# Editing a minibinder against a CapA domain protein

Our target was the capsule synthesis protein CapA domain-containing protein from Gammaproteobacteria.

Target sequence: MVICHWGVDFKLIHPEQEKLAKVLTQIGADVVIGHGAHTLQPIQSIHQKPVIFGIGNGVFNSNGHFEKYQALPYGAVVRINLSQSQLKLYPIYTHNQKTFWQPHIVDELQFEQAKSLLTHQLDPANYIVGQDDLGHYLQLNF

Starting binder: QKVADPNDYYIFTISLEKPSEEELEEAKQRMFDLLRPGGIEEHVLKEEKPSDTTLPLILQPLAQ

Folding the sequences together gives this model.
Amino acid sequence: MVICHWGVDFKLIHPEQEKLAKVLTQIGADVVIGHGAHTLQPIQSIHQKPVIFGIGNGVFNSNGHFEKYQALPYGAVVRINLSQSQLKLYPIYTHNQKTFWQPHIVDELQFEQAKSLLTHQLDPANYIVGQDDLGHYLQLNF
Amino acid sequence: QKVADPNDYYIFTISLEKPSEEELEEAKQRMFDLLRPGGIEEHVLKEEKPSDTTLPLILQPLAQ
């Protein structure tokens, strides 16, 4: 498991992110989790390994600039089980002015928005949609 | 409350500009509160400390 700080604030995946992810998966990383762009970025399968390019923010102080950049007001929590080689991604709602700086797990409608963004570069066979006591999730096996 | 799997880890970010110690602890607590409905209890924190104001956290649930 590799955690990367990369990307341009509120932007789509930068080519340098893709270049580094290819190197990391080539040299043996089983999963890559990116952050630093302050917004959700898509998931890709690279060398058959899941790469989450951006999990966005959990707690942050600003309003988030989501409207300015036409970005969704979502972050995510990653739950990873190393013995099962399983990852669950739980989108969270992070619109500070509406949540009063307390993020929460997304509802079903918000989940569909986050899922669309996260999975649009994945084959549907490469992820599982589910729900548990924590909330709605995307499951990736690695 | 569920029995915690010792191989479960929770990864999220806290993004604060030059936080005080109190601001950082409050932010951690807000993420714990978010995770509490799923049966996550307070547990040993594993932290990855960046050189800037962004802090990725790795949480491991307390076993049994």

However plausible they seem, the structures and binding effects that follow were computed, not measured.

## Trial 1

We began with F12->L/L34->N. On the binder's first strand, F12 only grazed target I55, A76 and V77, while helix residue L34 nestled against target I92, P103, H104 and I105.

The variant scored far below the starting design and could not be placed reliably on the target. Plausibly, polar asparagine was a poor match for that largely nonpolar patch.

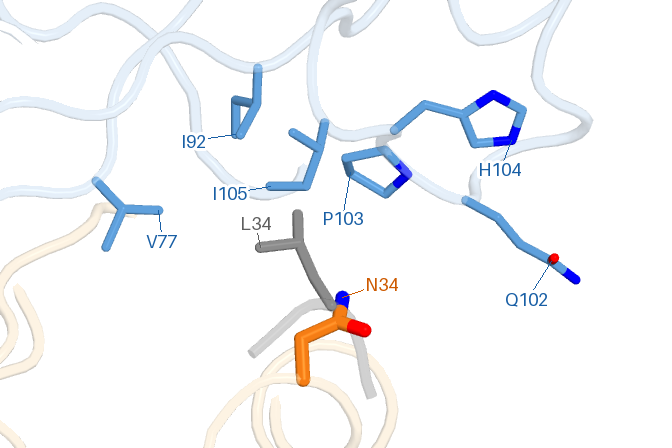
L34->N near target I92, P103, H104 and I105, with the old side chain gray, the new one orange and target residues blue. Only one of the repeated predictions is pictured each time, with dashes for its possible hydrogen bonds; the text goes by what most predictions agree on, which may be fewer bonds.

## Trial 2

Next came D5->R/F12->L/I14->L. Loop residue D5 hydrogen-bonded to target N81, while F12 and its strand neighbor I14 lightly touched target V77 and V59, respectively.

Predicted binding was about the same, so the starting design remained the current lead. Both leucines packed more closely, but R5 sat near the like charge of target R79, perhaps offsetting any gain. With F12->L tolerated here, L34->N became the likelier culprit in trial 1.

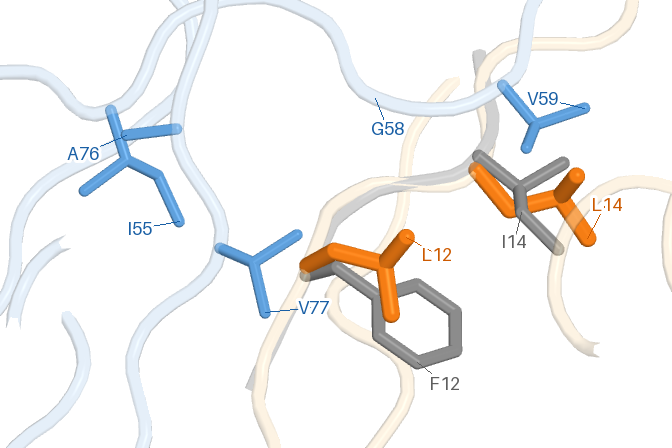
F12->L/I14->L beside target I55, V59, A76 and V77.

## Trial 3

Then came L16->K/R30->Y/D52->E. In the binder's loops, L16 rested on target F60 and N61, and D52 hydrogen-bonded to target H5. From the helix, R30 touched target V59 and hydrogen-bonded to W101 and Q102.

This was a poorer predicted binder. With no dependable structure, we could only suspect that tyrosine failed to reproduce arginine's bond to the target backbone.

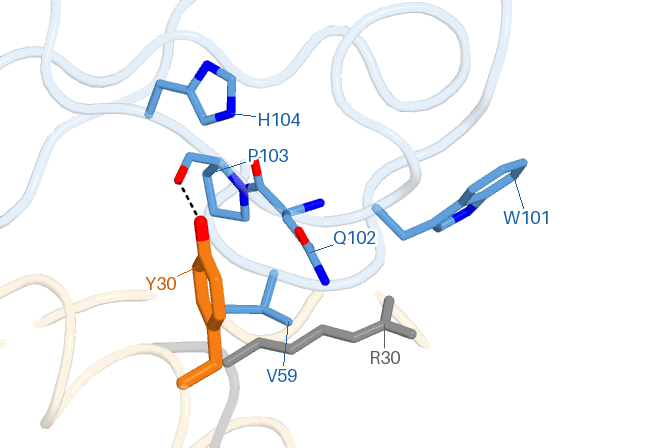
R30->Y beside target V59, W101, Q102 and P103.

## Trial 4

M31->W/L35->V altered the helix, where M31 lay against target G58 and V59, and L35 against target V77 and L134.

The pair was predicted to bind far worse, and its placement was uncertain. Tryptophan may have been too bulky, valine too short, or both.

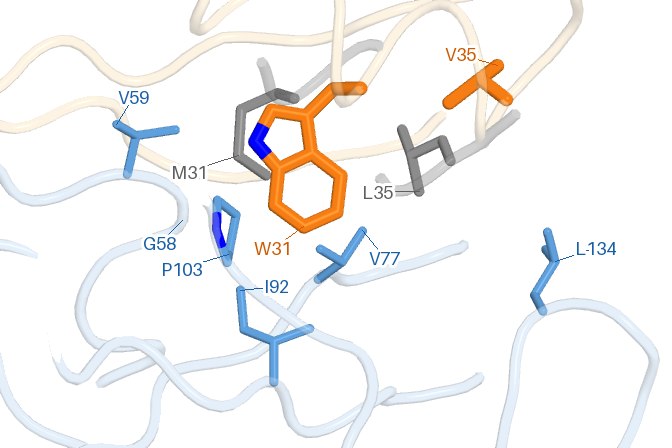
M31->W/L35->V among target G58, V59, V77 and L134.

## Trial 5

We stayed on the helix for A27->V/M31->F/L34->G. A27 and M31 both met target V59, and L34 covered the patch around target I92.

The result fell far below the current lead, with no trustworthy bound structure. Glycine removes the side chain and tends to loosen helices, a plausible cause, though the two enlarged residues could also have contributed.

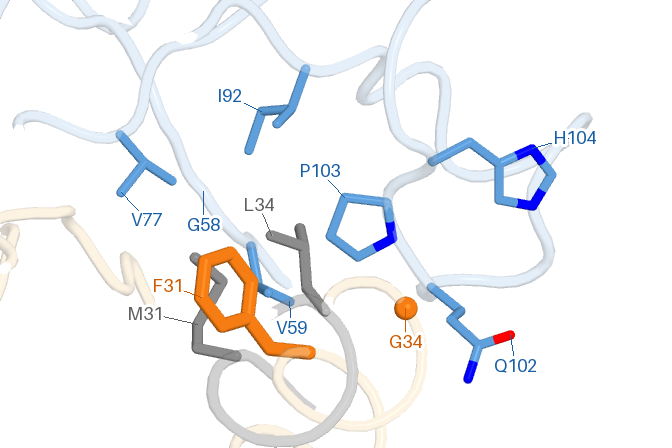
M31->F/L34->G near target V59, I92, P103 and H104.

## Trial 6

Y10->H/S15->E/L34->Q combined strand and helix edits. Y10 lay over target V77 and R79, hydrogen-bonding to the latter. S15 bonded to target N57 and V59, and L34 occupied the target's I92 patch.

Predicted binding was far worse, and no convincing arrangement emerged. All three variants lacking L34 had now fared badly, suggesting a need for nonpolar bulk there, although none changed it alone.

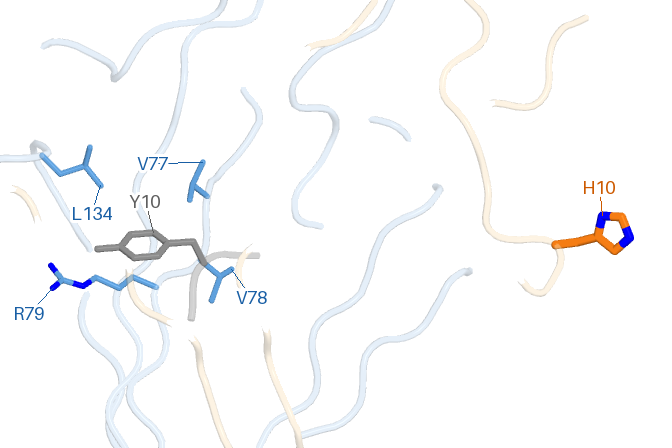
Y10->H, laid onto the earlier design's pose, near target V77, R79 and L134.

## Trial 7

What about S15->A/P37->H? S15 bonded to target N57 and the V59 backbone, while P37, in the helix, skimmed target D133.

This scored about level with the current lead and was not kept. A15 packed against target N57 and F60 and made backbone bonds to V59 and N61; binder H37 found no lasting partner. The serine hydroxyl thus seemed dispensable.

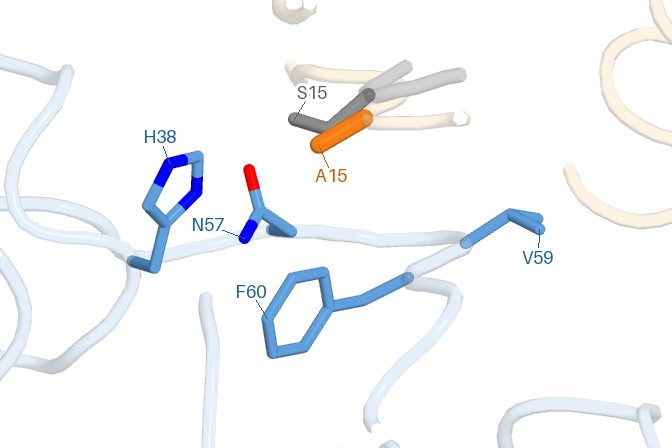
S15->A beside target H38, N57, V59 and F60.

## Trial 8

D8->E/Y10->L changed two strand residues beside target R79. D8 formed a salt bridge with it and a hydrogen bond with target N81. Y10 bonded to the same arginine and touched target V77.

Predicted binding hardly moved, and the current lead stood. E8 preserved the salt bridge and L10 the packing, which apparently made up for the missing hydrogen bonds.

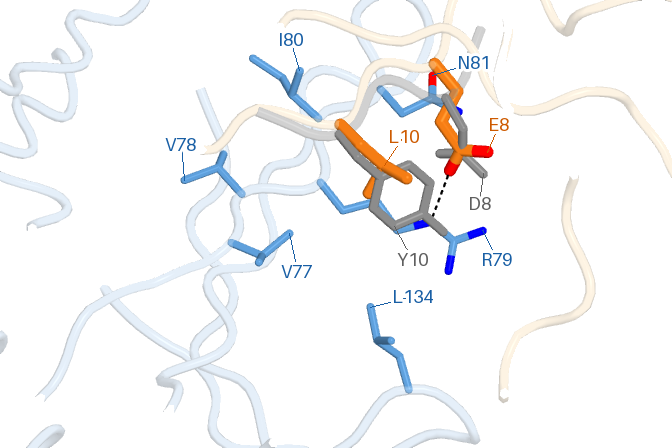
D8->E/Y10->L near target V77, R79, N81 and L134.

## Trial 9

Next was D8->E/L16->V/P56->L. D8 engaged target R79 and N81, and L16 leaned on target F60 and N61. P56, on the binder's third strand, touched target H35.

The variant scored far above the starting design and became the current lead, carrying all three edits forward. E8 kept the salt bridge, V16 met target N61, and L56 reached target I3. Leucine offers nonpolar reach and generally suits a strand better than proline, which may have helped, but no edit could be credited alone.

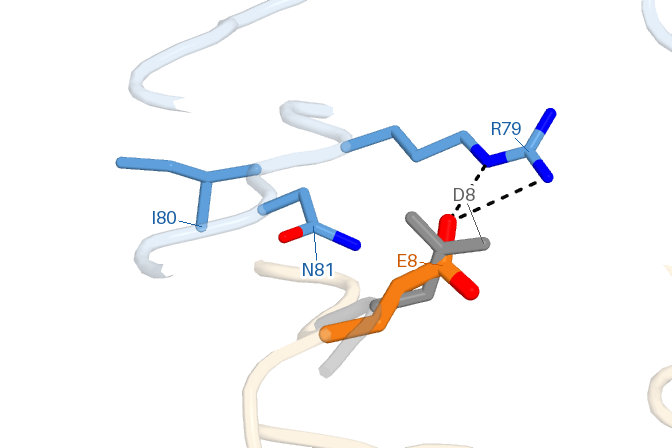
D8->E beside target R79, I80 and N81.

## Trial 10

Y9->F/L35->A followed. Strand residue Y9 lay against target I80 and L82, with a backbone bond to I80, while L35 contacted target V77 and L134.

The pair was predicted to bind worse than the current lead. F9 retained tyrosine's contacts, but A35 scarcely reached target L134. Lost helix packing was one likely cost, though that did not clear Y9->F.

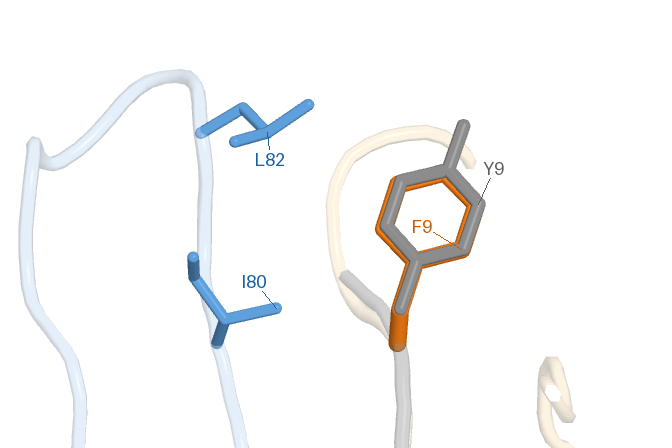
Y9->F beside target I80 and L82.

## Trial 11

We moved to V16->S/R30->D. V16 touched target N61, and R30 stretched along target W101, Q102 and P103, hydrogen-bonding to the first two.

This made a poorer predicted binder. S16 gained a hydrogen bond to target N61, but D30 touched only target P103. Short, acidic aspartate probably could not replace arginine's reach and hydrogen-bond donors.

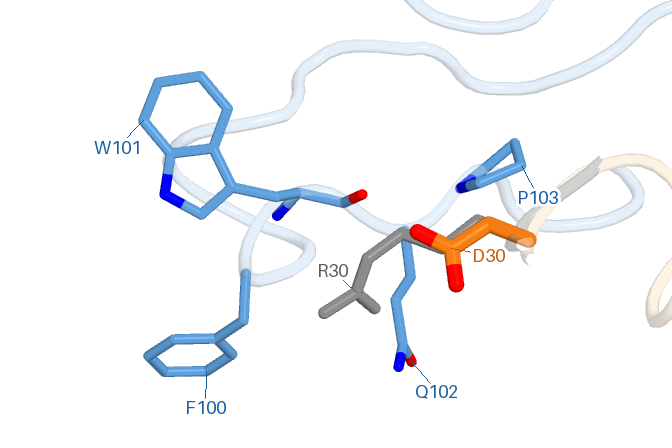
R30->D near target F100, W101, Q102 and P103.

## Trial 12

I11->F/I14->Y/E26->M put two aromatic rings on the first strand. I11 had packed against target M1, I3 and V78, and I14 against target V59. Helix residue E26 had no regular partner.

It scored far below the current lead. Yet F11 added target I33 and I80, Y14 still met target V59, and M26 stayed free. The contacts did not explain the drop; touching more of the target was no guarantee of improvement.

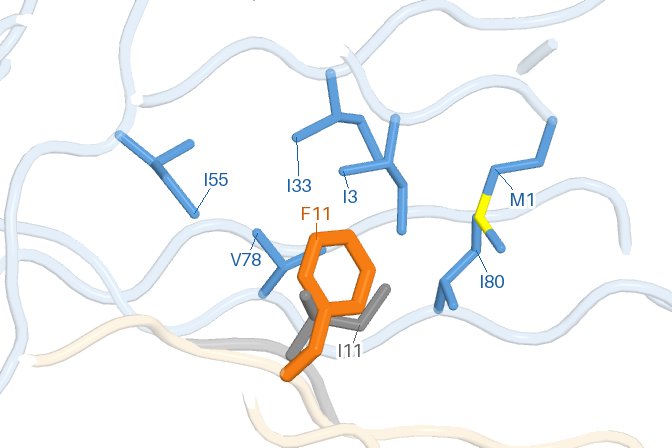
I11->F among target M1, I3, I33, V78 and I80.

## Trial 13

Then came Y9->V/E17->S/S51->N. Y9 covered target I80 and L82. In the loops, the E17 backbone bonded to target N61, and S51 brushed target H5.

Predicted binding was worse. V9 kept its backbone bond but lost its packing, S17 only grazed target N61, and N51 remained peripheral. Valine was probably too short for position 9, though the lost loop bond may also have mattered.

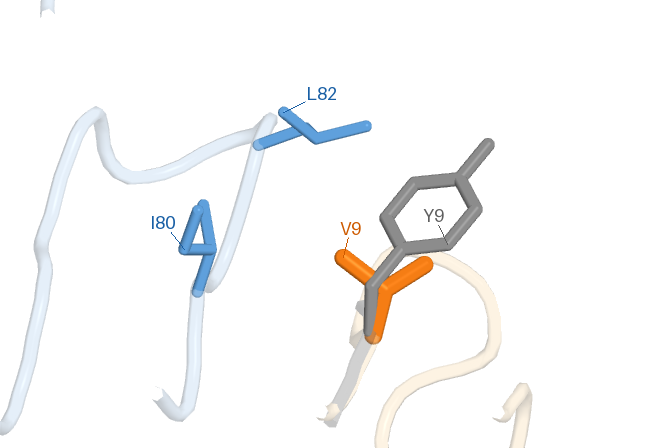
Y9->V beside target I80 and L82.

## Trial 14

In Y10->F/A27->V, the strand lost a hydroxyl and the helix gained bulk. Y10 had bonded to target R79 and touched target L134, while A27 met target V59.

The variant scored below the current lead. Both positions kept their packing, but hydrogen bonds to target R79 and N61 disappeared. Since trial 8 had tolerated losing the hydroxyl, crowding by V27 was a reasonable suspicion.

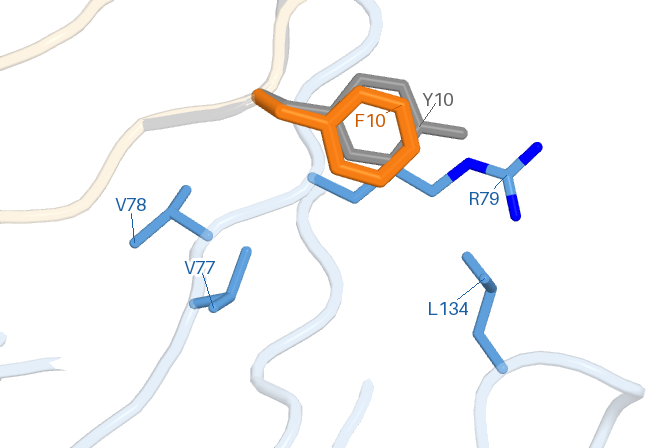
Y10->F near target V77, R79 and L134.

## Trial 15

Next came S15->A/H43->Y. In the current lead, S15 hydrogen-bonded to target H38 and N57, touched F60, and paired with the backbone of target V59 and N61. H43, on the binder's second strand, made no sustained contact.

This was a better predicted binder, and both edits passed into the current lead. A15 kept the backbone bonds and packed against target N57 and F60, while Y43 stayed off the interface. Because S15->A had brought no gain in trial 7, the benefit may have depended on Y43 or the edits from trial 9.

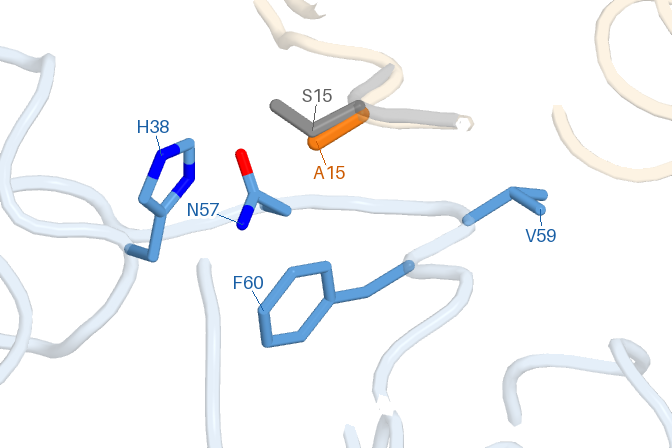
S15->A among target H38, N57, V59 and F60.

## Trial 16

I14->V/P50->V introduced two valines. I14 had rested on target V59, and loop residue P50 on target H5 and H35.

The pair was predicted to bind worse. Both valines kept those partners, but binder A15 lost target N57, and R30 traded a bond to target F100 for one to Q102. Perhaps removing proline loosened the loop; the direct contacts offered no explanation.

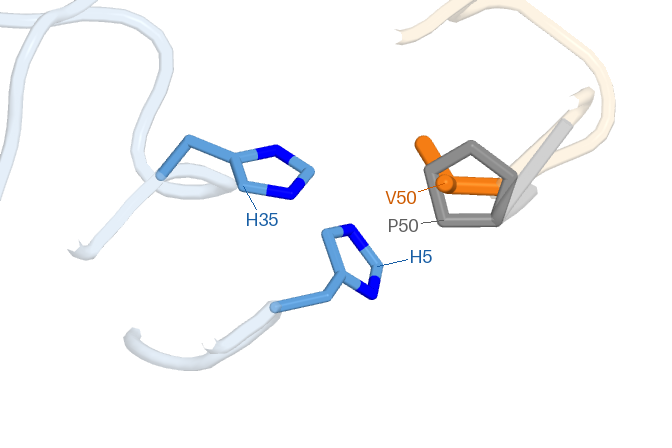
P50->V beside target H5 and H35.

## Trial 17

Y10->L/T13->S shortened two strand residues. Y10 contacted target R79 and L134. T13 touched target H35 and hydrogen-bonded to target G56, N57 and G58.

This scored below the current lead. L10 lay on target V77 and R79 without a hydrogen bond, and S13 lost target H35 and G56. As Y10->L had been tolerated in trial 8, the likelier cost was threonine's methyl group, which may both pack and orient the hydroxyl.

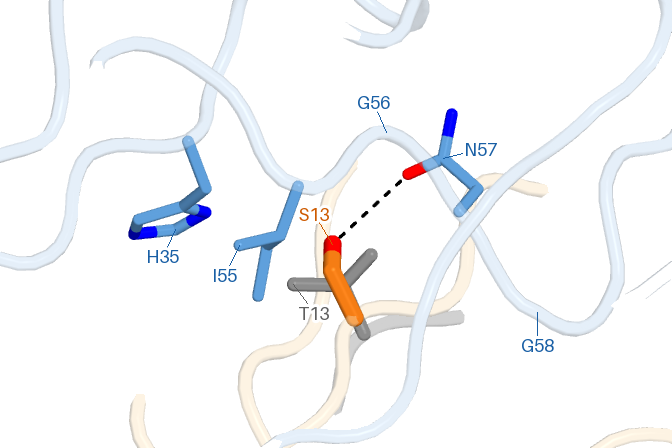
T13->S near target H35, G56, N57 and G58.

## Trial 18

We turned to E17->Q/E23->M/L35->F. E17 and helix residue E23 made only glancing contact with target N61 and W101, respectively, while L35 spanned target V77 and L134.

The outcome was a far poorer predicted binder. Q17 remained marginal, M23 had no stable partner, and F35 lost target L134. The rigid ring may have fitted poorly, although removing two negative charges could also have counted.

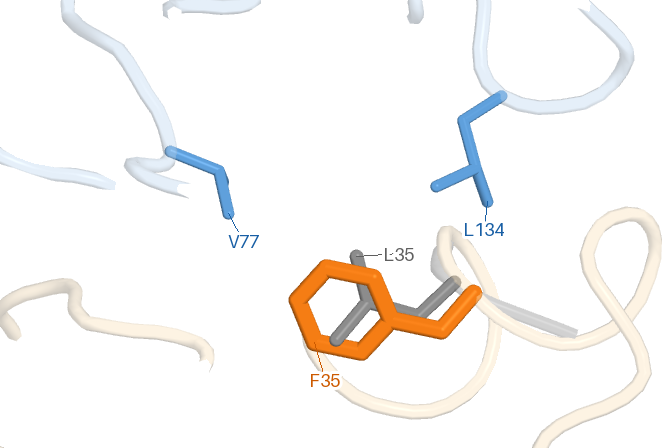
L35->F beside target V77 and L134.

## Trial 19

Y9->F/Y10->L/T13->S changed the strand where Y9 met target I80 and L82, Y10 met target R79 and L134, and T13 met target H35 and G56 through G58.

It scored far below the current lead. L10 and S13 behaved as in trial 17, so the deeper drop pointed to Y9->F, the only difference. F9 kept the same contacts, leaving the hydroxyl's apparent value unexplained.

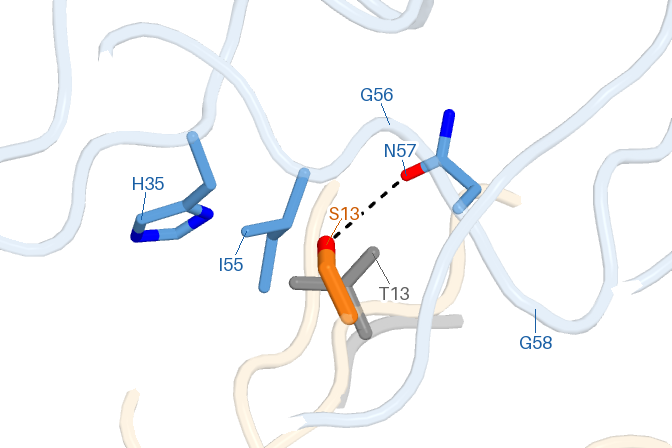
T13->S among target H35, I55, G56, N57 and G58.

## What this target wants from a binder

The best design came from trial 15. It carried D8->E/S15->A/L16->V/H43->Y/P56->L and was predicted to bind far better than the start, with a confidently modelled interface.

Final binder: QKVADPNEYYIFTIAVEKPSEEELEEAKQRMFDLLRPGGIEEYVLKEEKPSDTTLLLILQPLAQ

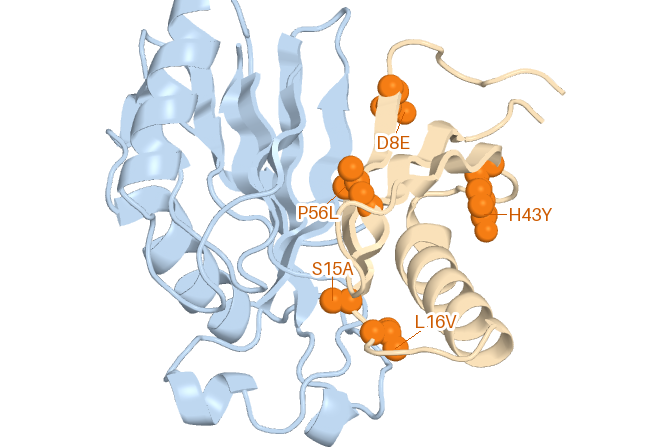
The whole final complex, with the target pale blue, the binder pale orange and side chains that differ from the start as orange spheres.

The predictions favored a binder strand making backbone bonds to target V78 and I80 at one end and G58, V59 and N61 at the other. Along it, they favored an acidic residue at 8 facing target R79, tyrosine at 9, isoleucine at 11, threonine at 13 and a small residue at 15.

On the helix, they favored arginine at 30 to reach the backbone around target W101, methionine at 31 against target V59, and leucines at 34 and 35 for the patches around target I92 and L134. Binder V16, P50 and L56 completed the interface, the last reaching target I3.

They disfavored variants with polar residues or glycine at 34, aromatic rings at 11, 14 or 31, or replacements for Y9, T13, R30 or L35. Because edits came in groups, most of these preferences remained inferences about individual positions.